Fitting an antibody Fv to an anti-sigma factor antagonist

A surface that mixes hydrophobic and charged side chains poses two problems at once: a binder has to cover the greasy parts, and it has to offer partners to any charges it takes out of water. The largely helical site considered here, on an anti-sigma factor antagonist from Petrotogaceae, is such a surface. All the structures and binding effects that follow come from computation, not measurement.

Target sequence: MEIVLNEVEGKKIIKISGEIDMSNIKEVKEKILDLKLSEMILDFKDVSYLDSSGIGMLISLHKTAQLKSGSLEIINIEEKIRKLFEMVGLDKILNIK

Starting Fv: VH: EVQLQQSGAEIVRSGASVKLSCAASGFTLTEANIHWVKQRPEQGLEWIGWIRQGFDLLAYAPKFQGKATMTADTSSNTAYLQLSRLTSEDTAVYFCNGEIHPSPNQIEFYWGQGTTLTVSS VL: DVLMTQTPLSLPVSLGDQASISCRSSQSLISSVGNNMLEWYLQKPGQSPKLLIYKASNRYSGVPDRFSGSGSGTDFTLKISRVEAEDLGVYYCFQTRSKYDTFGGGTKLEIK

This is the structural model for those sequences.
């Protein structure tokens, strides 16, 4: 699991690679929040696995962004992860592209 | 056997609050999105909102913001709908509905039997 | 908010007739994975709603094959190929695409 901050066309994008699960969820969340971005864009192109703890983290990040008048966007999501979001209703709440 | 058992009929005074229950068996609340639906006498269905206890996630229809409060208790496996500052407009049958996804391509729906609320003046 | 408009409001039929109920949404109901997030329910007097169709065209378990759903985007149709007495009641469409779910106004299927 890797987290890399990139800049594309003046936007800061947080690229996450690998698996997101209970074994690393605290570290993943802390690394994202430590970037102190009010507008968080997560690039999921290379996210291979996401479990219920990862879903909980995304909801927590979304609520944090809302409290700070910021935003959370998730891009490049593979179809199997999009279906997981649909199962939970997360696709109705998060900004997903 | 999967079941949603709702609490019994209530008669409550105008201005008071009431808390309706929806007890789940055969699944855990953390597996489900629990919806609440209102139906006034001889009228259509109105969606109140949904709650997913496992993710601390919920949404209310704008009409029910400030009127309804949804909660859930995982220890009793029961979802609750609280209605505040009751008026005659709150007299209705209230249904709970459990939406469960055993897999990405499967969906199951379970309805409670409904609870009749009568608001008296 | 997504407005759901059902037509007709009342549909008188004779047993054995074909029935067709329309539902139109103010916004597309297509999800990020291409599903049409539209459900059809039947509610008989004194009962809870019963799911008939989900994702616009998928028949729920135990629903007779005389029920079929069709449509995409904003326009949806429920058809009953041969109405039976047990089919009488009020039909609702229900969208689950947006942040707030919404019901259509209902269509009462009743005997002429």
């Amino acid at each position: 699991m890797e987290i890399v901050l990139n800049e594309v066309e003046g936007k800061k994008i947080i690229k996450i690679s690998g698996e997101i699960d209970m074994s690393n969820i605290k570290e993943v969340k802390e690394k994202i929040l430590d970037l102190k971005l009010s507008e968080m864009i997560l690039d999921f192109k290379d996210v291979s696995y996401l479990d219920s703890s990862g879903i909980g983290m995304l909801i927590s990040l979304h609520k944090t962004a809302q409290l700070k008048s910021g935003s959370l966007e998730i891009i490049n999501i593979e179809e199997k992860i999009r279906k997981l979001f649909e199962m939970v209703g997360l696709d109705k709440i998060l900004n997903i592209k | 056997e999967v079941q949603l058992q709702q609490s019994g009929a209530e008669i409550v005074r105008s201005g008071a609050s009431v808390k309706l229950s929806c007890a789940a068996s055969g699944f855990t609340l953390t597996e489900a999105n629990i919806h609440w639906v209102k139906q006034r006498p001889e009228q259509g269905l109105e969606w109140i909102g949904w709650i997913r206890q496992g993710f601390d996630l919920l949404a209310y229809a704008p009409k029910f913001q400030g009127k309804a409060t949804m909660t859930a208790d995982t220890s009793s496996n029961t979802a609750y709908l609280q209605l505040s500052r009751l008026t005659s407009e709150d007299t209705a049958v209230y249904f709970c509905n459990g939406e469960i996804h055993p897999s990405p391509n499967q969906i199951e729906f379970y309805w409670g039997q409904g609870t009749t609320l009568t608001v008296s003046s | 908010d997504v407005l759901m408009t059902q037509t007709p409001l009342s549909l008188p039929v004779s047993l054995g007739d074909q029935a067709s109920i329309s539902c139109r949404s103010s916004q597309s109901l297509i999800s990020s994975v291409g599903n049409n997030m539209l459900e059809w329910y039947l509610q008989k007097p004194g009962q809870s709603p019963k799911l008939l169709i989900y994702k616009a065209s998928n028949r729920y378990s135990g629903v007779p094959d005389r029920f079929s759903g069709s449509g995409s985007g904003t326009d949806f149709t429920l058809k009953i190929s041969r109405v039976e007495a047990e089919d009488l009641g009020v039909y609702y469409c229900f969208q689950t695409r947006s942040k707030y779910d919404t019901f259509g106004g209902g269509t009462k299927l009743e005997i002429k």

Binder residues are marked VH or VL and numbered sequentially along each chain, not by an antibody scheme. In the starting model, VH Trp50, Phe55 and Leu57 of CDR-H2 cover a hydrophobic patch that includes target Ile55, Ile59, Val88 and Ile93, while CDR-H3 lies over target Met87. CDR-L1 faces target Arg82 and Glu86. VH Asp56 and VL Asp101 pair with target Lys63 and Lys92, respectively.

The first mutant combines VH H101W, VH N105D and VL S32I. VH His101 rests against target Met87 and hydrogen-bonds to its backbone, while VH Asn105 only grazes target Lys83 and VL Ser32 only grazes target Arg82. The mutant is predicted to bind more tightly, and all three mutations are carried forward. The tryptophan stays against Met87 without the hydrogen bond, and the aspartate has no steady partner. VL Ile32 reaches target Arg82, Asp91 and Ile96 and makes a backbone hydrogen bond to Arg82, and VL Lys55 gains a salt bridge to target Glu86. The added burial around the isoleucine is a plausible source of the gain, though the mutations cannot be separated.

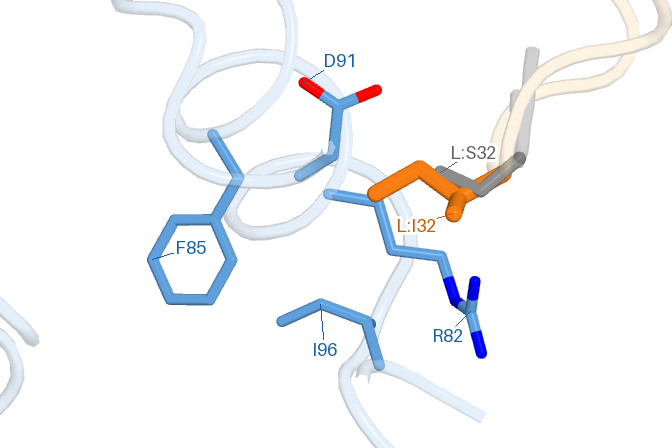
VL S32I, with the old side chain in gray, the new one in orange, and target Arg82, Phe85, Asp91 and Ile96 in blue. In every panel, a dashed line is a polar contact in that particular model; the text goes by what most predictions agree on, which may be fewer bonds.

Next, VL I32L alters that newly placed isoleucine, and VL D101H replaces the aspartate paired with target Lys92. By the model, this mutant is far less likely to bind than the best design so far. It cannot be placed on the target with confidence, so there are no new contacts to read. Loss of the negative charge opposite Lys92 is a reasonable suspect, although leucine's different branching may also matter.

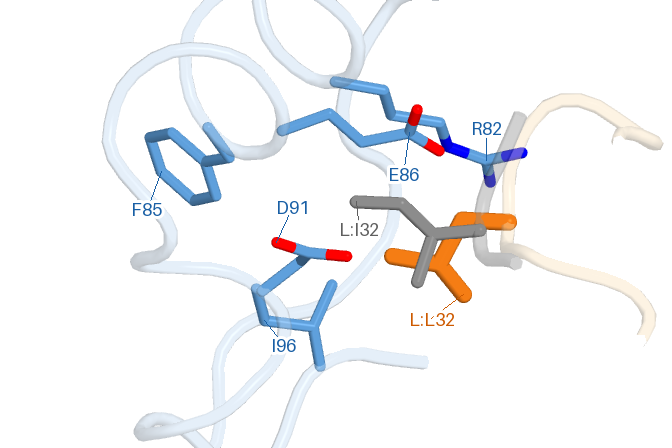
VL I32L, shown with target Arg82, Glu86, Asp91 and Ile96.

VH F55Y and L57Y come together with VL K55N. VH Phe55 lies against target Ser52, Ile55, Ile59 and Val88, VH Leu57 touches target Ile59 and Ile93, and VL Lys55 pairs with target Glu86. The combination is predicted to be severely damaging, and no reliable pose emerges. The tyrosines would bring extra bulk and hydroxyl groups to a mostly hydrocarbon surface, while the asparagine gives up a charge pair. Either cost could contribute.

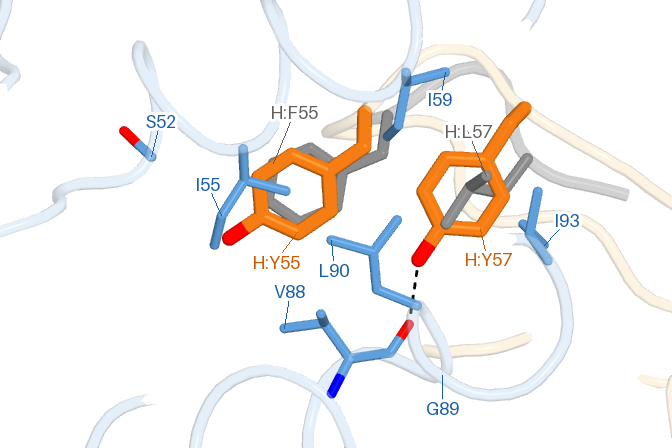
VH F55Y and L57Y, shown with target Ile55, Ile59, Val88, Leu90 and Ile93.

Two threonines are introduced by VL V33T and S98T. In the best design so far, VL Val33 leans on target Arg82 and Lys83, and VL Ser98 just brushes target Lys92. The modelled interaction gets stronger, and both mutations are kept. VL Thr33 preserves the valine's contacts and also touches and hydrogen-bonds to target Glu86. VL Thr98 remains peripheral, though its neighbour VL Lys99 now meets target Ile93. Threonine is nearly the shape of valine, so one likely benefit is a hydroxyl delivered to the carboxylate with little disturbance to the fit.

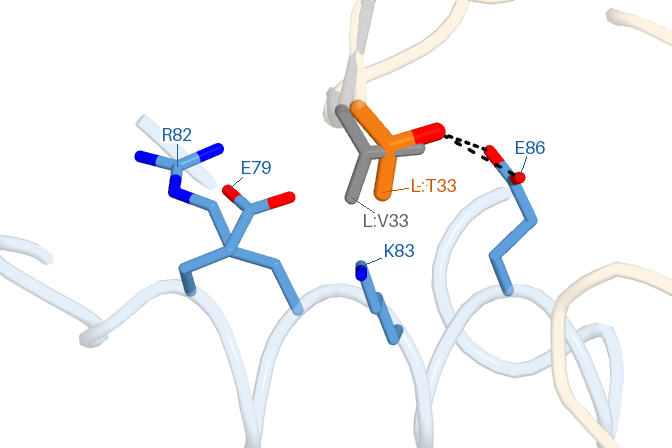
VL V33T, shown with target Glu79, Arg82, Lys83 and Glu86.

VL N35H and K55P both change partners of target Glu86, which takes a hydrogen bond from the asparagine and forms a salt bridge with the lysine. This mutant is predicted to bind more weakly. The histidine only skims target Lys83 and Glu86, and the proline makes no lasting contact. The glutamate is probably left less well satisfied, and proline may also strain CDR-L2.

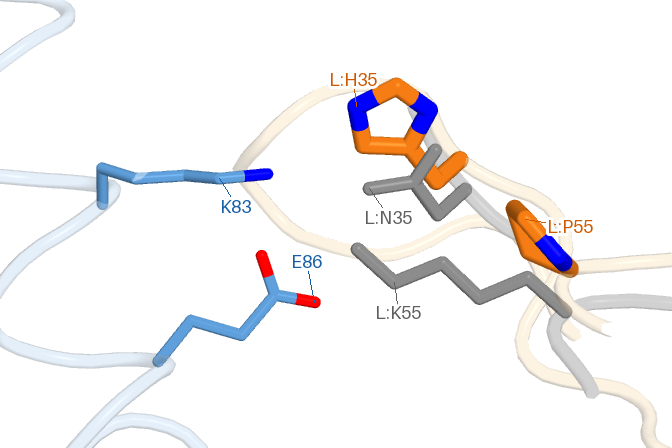
VL N35H and K55P, shown with target Lys83 and Glu86.

Another mutant pairs VH D56F with VL I32V. VH Asp56 holds target Lys63 through a salt bridge and a backbone hydrogen bond, and VL Ile32 touches target Arg82, Asp91 and Ile96. The model makes this one less likely to bind. Backbone hydrogen bonds survive at both positions, but phenylalanine cannot form the salt bridge, and the shorter valine keeps its close packing only with Asp91. Both losses are plausible causes, and this mutant alone does not distinguish them.

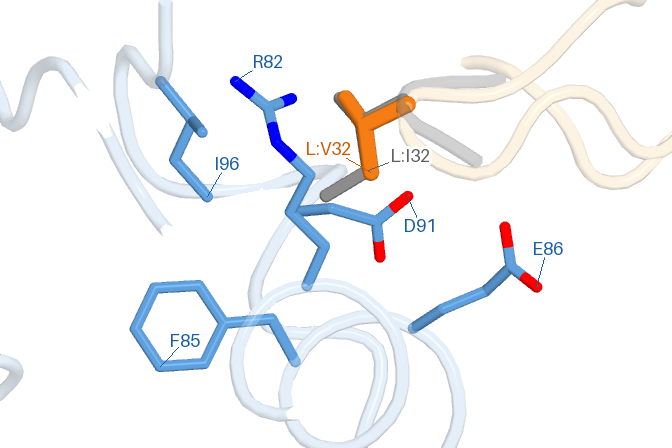
VL I32V, shown with target Arg82, Phe85, Asp91 and Ile96.

VH D56W puts a larger ring in place of the same partner of Lys63, while VL T98I changes a residue at the fringe of target Lys92. The modelled interaction becomes much weaker. The tryptophan hardly reaches Lys63, and the isoleucine has no steady contact. Elsewhere, VH Asn33 loses its hydrogen bond to the backbone of target Val88, and VL Asn35 and Lys55 let go of target Glu86. New contacts, including a salt bridge from VH Asp105 to target Lys83, do not compensate. Such widespread changes suggest that the whole Fv has shifted.

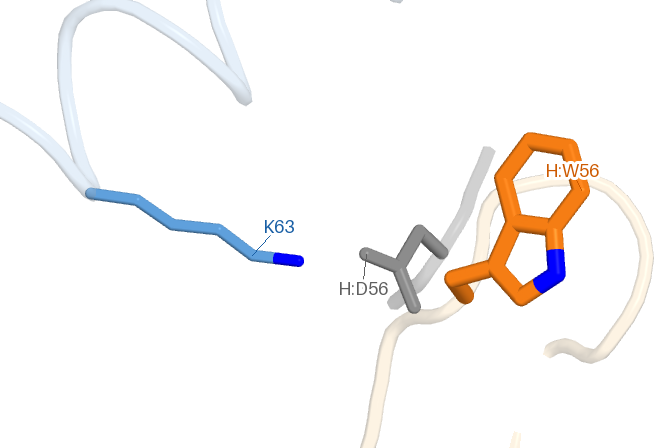
VH D56W, shown with target Lys63.

VL K55S and T96I replace, respectively, the lysine paired with target Glu86 and a threonine in glancing contact with target Lys92. Together they are predicted to be damaging. The serine makes no steady contact and the isoleucine remains marginal, although VH Trp101 gains contact with Glu86 and a hydrogen bond to the backbone of target Met87. The missing salt bridge is the simplest explanation, but a cost from the isoleucine cannot be excluded.

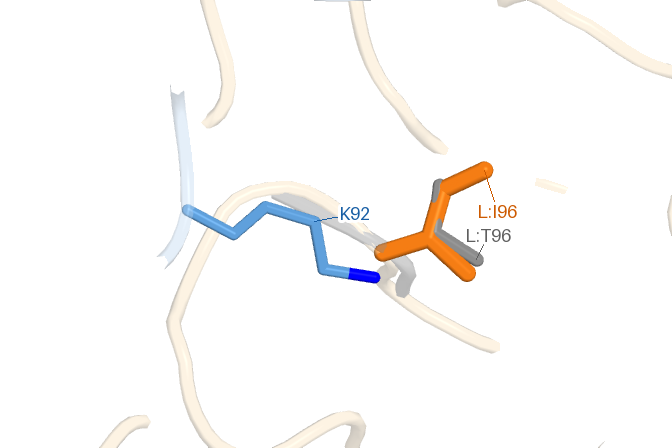
VL T96I, shown with target Lys92.

With VH N33L and VL D101W, hydrophobic side chains replace the asparagine bonded to the backbone of target Val88 and the aspartate paired with target Lys92. Predicted binding weakens. The leucine finds no stable partner, the tryptophan lies against Lys92, and VH Trp50 loses touch with target Gly89. VH Arg52 takes over the bond to Val88, and VL Thr96 gains a backbone hydrogen bond to Lys92. A ring can cover a lysine's aliphatic stem but cannot balance its charge, which may be why the exchange falls short.

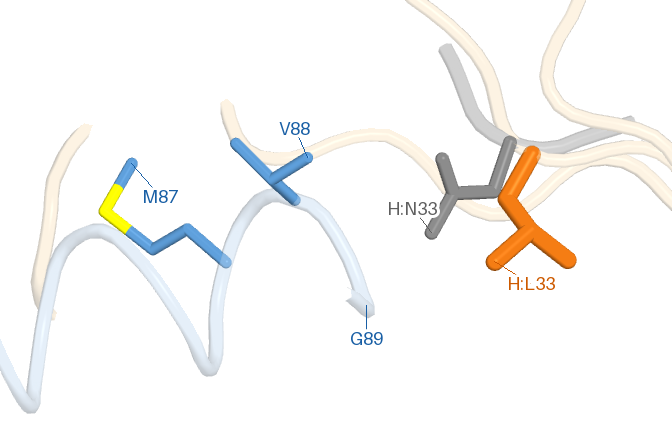
VH N33L, shown with target Met87, Val88 and Gly89.

VL I32V now returns alongside VL T96A, shortening the isoleucine that touches target Arg82, Asp91 and Ile96 and the threonine that grazes target Lys92. The pair is predicted to be tolerated, with no clear change, so the best design so far stands. This time the valine retains Ile96 as well as Asp91 and the backbone bond to Arg82, and the alanine still brushes Lys92. Valine can apparently serve here, which points toward VH D56F as the larger cost in the earlier pairing.

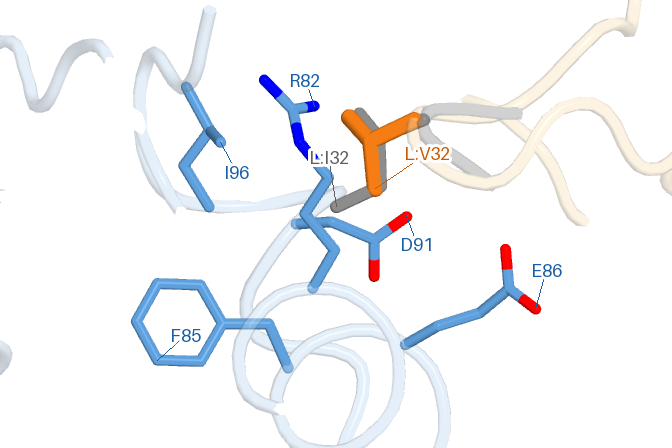
VL I32V, shown with target Arg82, Glu86, Asp91 and Ile96.

VL T33Y is combined with VL T96I. VL Thr33 sits against target Arg82, Lys83 and Glu86 and hydrogen-bonds to the glutamate, whereas VL Thr96 scarcely meets target Lys92. The mutant is predicted to bind far more weakly. The tyrosine touches Arg82 and Glu86 without the hydrogen bond, and the isoleucine stays marginal. VL Ser31 loses its bond to Glu86, VL Ile32 its backbone bond to Arg82, and VH Asp56 its salt bridge to target Lys63, despite gains elsewhere in VH. The ring is probably too large for a position that accommodates valine or threonine.

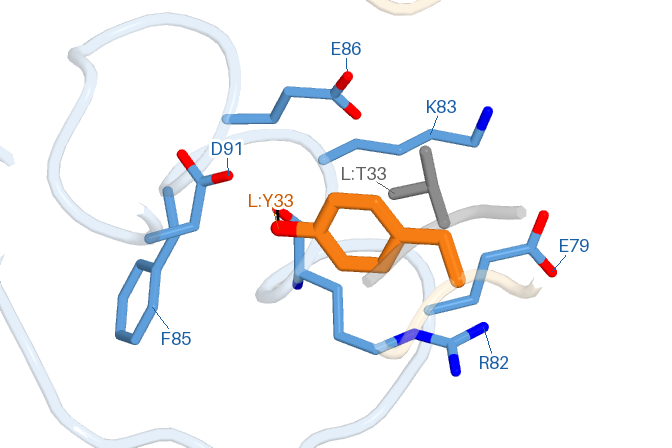
VL T33Y, shown with target Glu79, Arg82, Lys83 and Glu86.

VH D56G removes the side chain paired with target Lys63, again in the company of VL T96I at the edge of target Lys92. By the model, binding is less likely. Glycine keeps only a faint contact with Lys63, the isoleucine adds nothing evident, and VH Asn33 loses its bond to target Val88. Mutants with large and small replacements for VH Asp56 have now fallen behind, which suggests that the carboxylate matters, although each carries a second mutation.

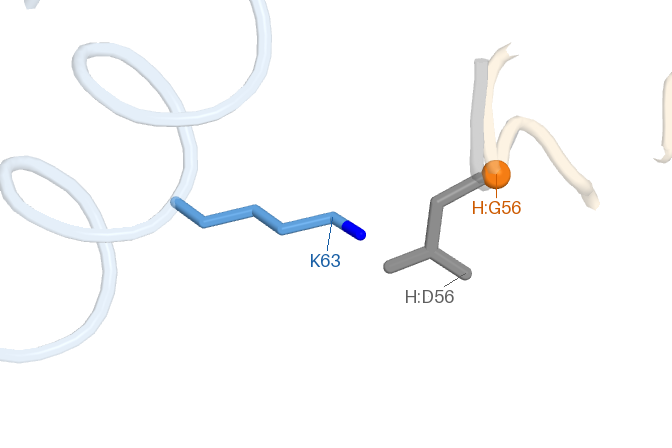
VH D56G, shown with target Lys63.

The next pair is VH Q53A and VL S31Y. The glutamine has no steady contact with the target, and the serine hydrogen-bonds to target Glu86. This combination is predicted to be advantageous and becomes the best design so far. VL Tyr31 keeps the bond to Glu86, lies against that residue, and also hydrogen-bonds to target Asp91, while VL Ile32 gives up Asp91 and its backbone bond to target Arg82. VH Ala53 makes no steady contact, but adjacent VH Arg52 now engages target Val88 and the backbone of Met87 as VH Asn33 releases Val88. VH Trp101 also meets Glu86. The tyrosine's reach between the carboxylates is an attractive explanation, though the alanine may help indirectly.

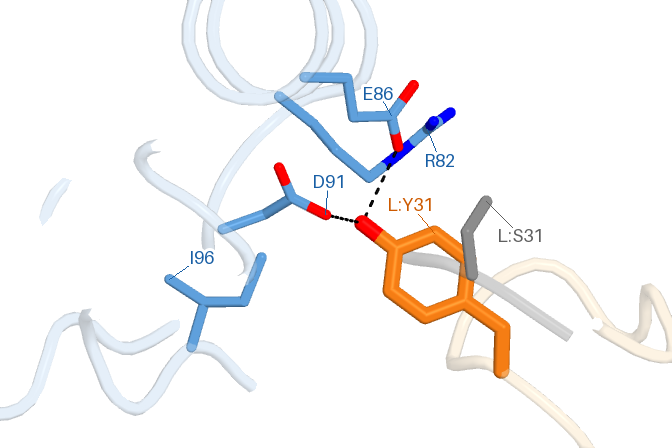
VL S31Y, shown with target Arg82, Glu86, Asp91 and Ile96.

On this background, VH W50G removes the ring lying over target Gly89 and Ile93, and VL K99E reverses a charge in light contact with target Lys92 and Ile93. The model finds this mutant much less likely to bind and gives it no dependable pose. Deleting the indole would be expected to leave a large gap in the interface and might loosen CDR-H2, but the charge reversal could share the blame.

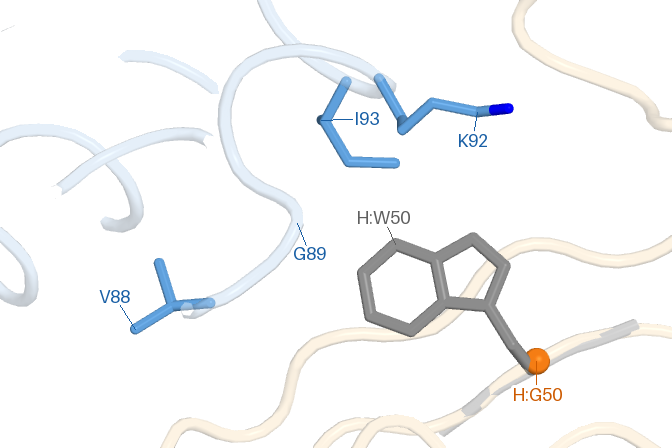
VH W50G laid onto the earlier design's pose, shown with target Val88, Gly89, Lys92 and Ile93.

VH F55I is tried with VL I32T and K99V. The phenylalanine spans target Ser52, Ile55, Ile59 and Val88, the isoleucine touches target Arg82 and Ile96, and the lysine skims target Lys92 and Ile93. The modelled interaction weakens sharply. VH Ile55 reaches only target Ile59, while VL Thr32 hydrogen-bonds to Arg82 and VL Val99 rests against Lys92. These new contacts probably cannot repay the lost hydrophobic coverage, particularly that of the broad phenyl ring.

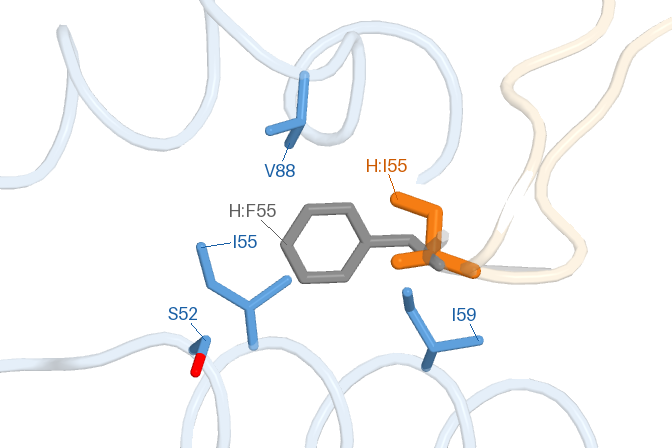
VH F55I, shown with target Ser52, Ile55, Ile59 and Val88.

The best design overall is therefore the one carrying VH Q53A, H101W and N105D with VL S31Y, S32I, V33T and S98T. It is predicted to bind far more tightly than the starting Fv, and its interface is modelled with confidence.

Final Fv: VH: EVQLQQSGAEIVRSGASVKLSCAASGFTLTEANIHWVKQRPEQGLEWIGWIRAGFDLLAYAPKFQGKATMTADTSSNTAYLQLSRLTSEDTAVYFCNGEIWPSPDQIEFYWGQGTTLTVSS VL: DVLMTQTPLSLPVSLGDQASISCRSSQSLIYITGNNMLEWYLQKPGQSPKLLIYKASNRYSGVPDRFSGSGSGTDFTLKISRVEAEDLGVYYCFQTRTKYDTFGGGTKLEIK

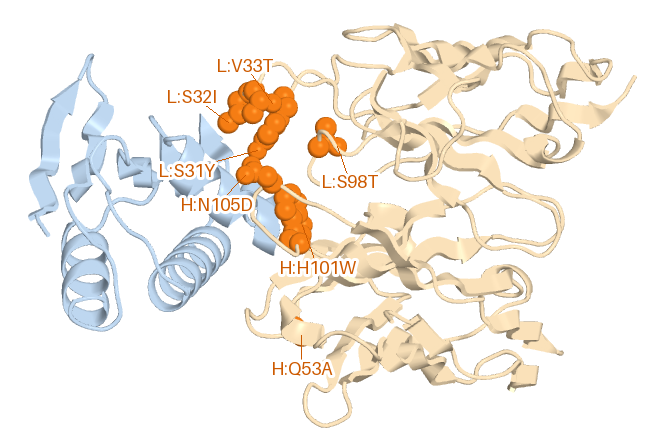
The final complex, with the target in pale blue, the binder in pale orange, and side chains that differ from the start as orange spheres.

For this target, the predictions favor a hydrophobic core flanked by matched charges. VH Trp50, Phe55 and Leu57 supply broad nonpolar surfaces for the patch around target Ile59, Val88 and Ile93. VH Trp101 and Pro104 cover target Met87, whose backbone takes a hydrogen bond from VH Arg52. Around them, carboxylates face the target's lysines: VH Asp56 at Lys63, VL Asp101 at Lys92 and, in the final pose, VH Asp105 at Lys83.

Along CDR-L1, the model prefers a long hydrogen-bond donor at VL 31 for target Glu86 and Asp91, isoleucine or valine at VL 32, and a compact residue such as threonine at VL 33. VL Asn35 and Lys55 also seem worth retaining, although their earlier bonds to Glu86 are not among the main contacts of the final model.

Because the mutations come in groups, the cautions for single positions remain inferences. The predictions argue against shrinking the CDR-H2 aromatics, putting tyrosines on the hydrophobic patch, crowding VL 33 with a ring, or exchanging the aspartates opposite target Lys63 and Lys92 for neutral residues, however much surface those might offer.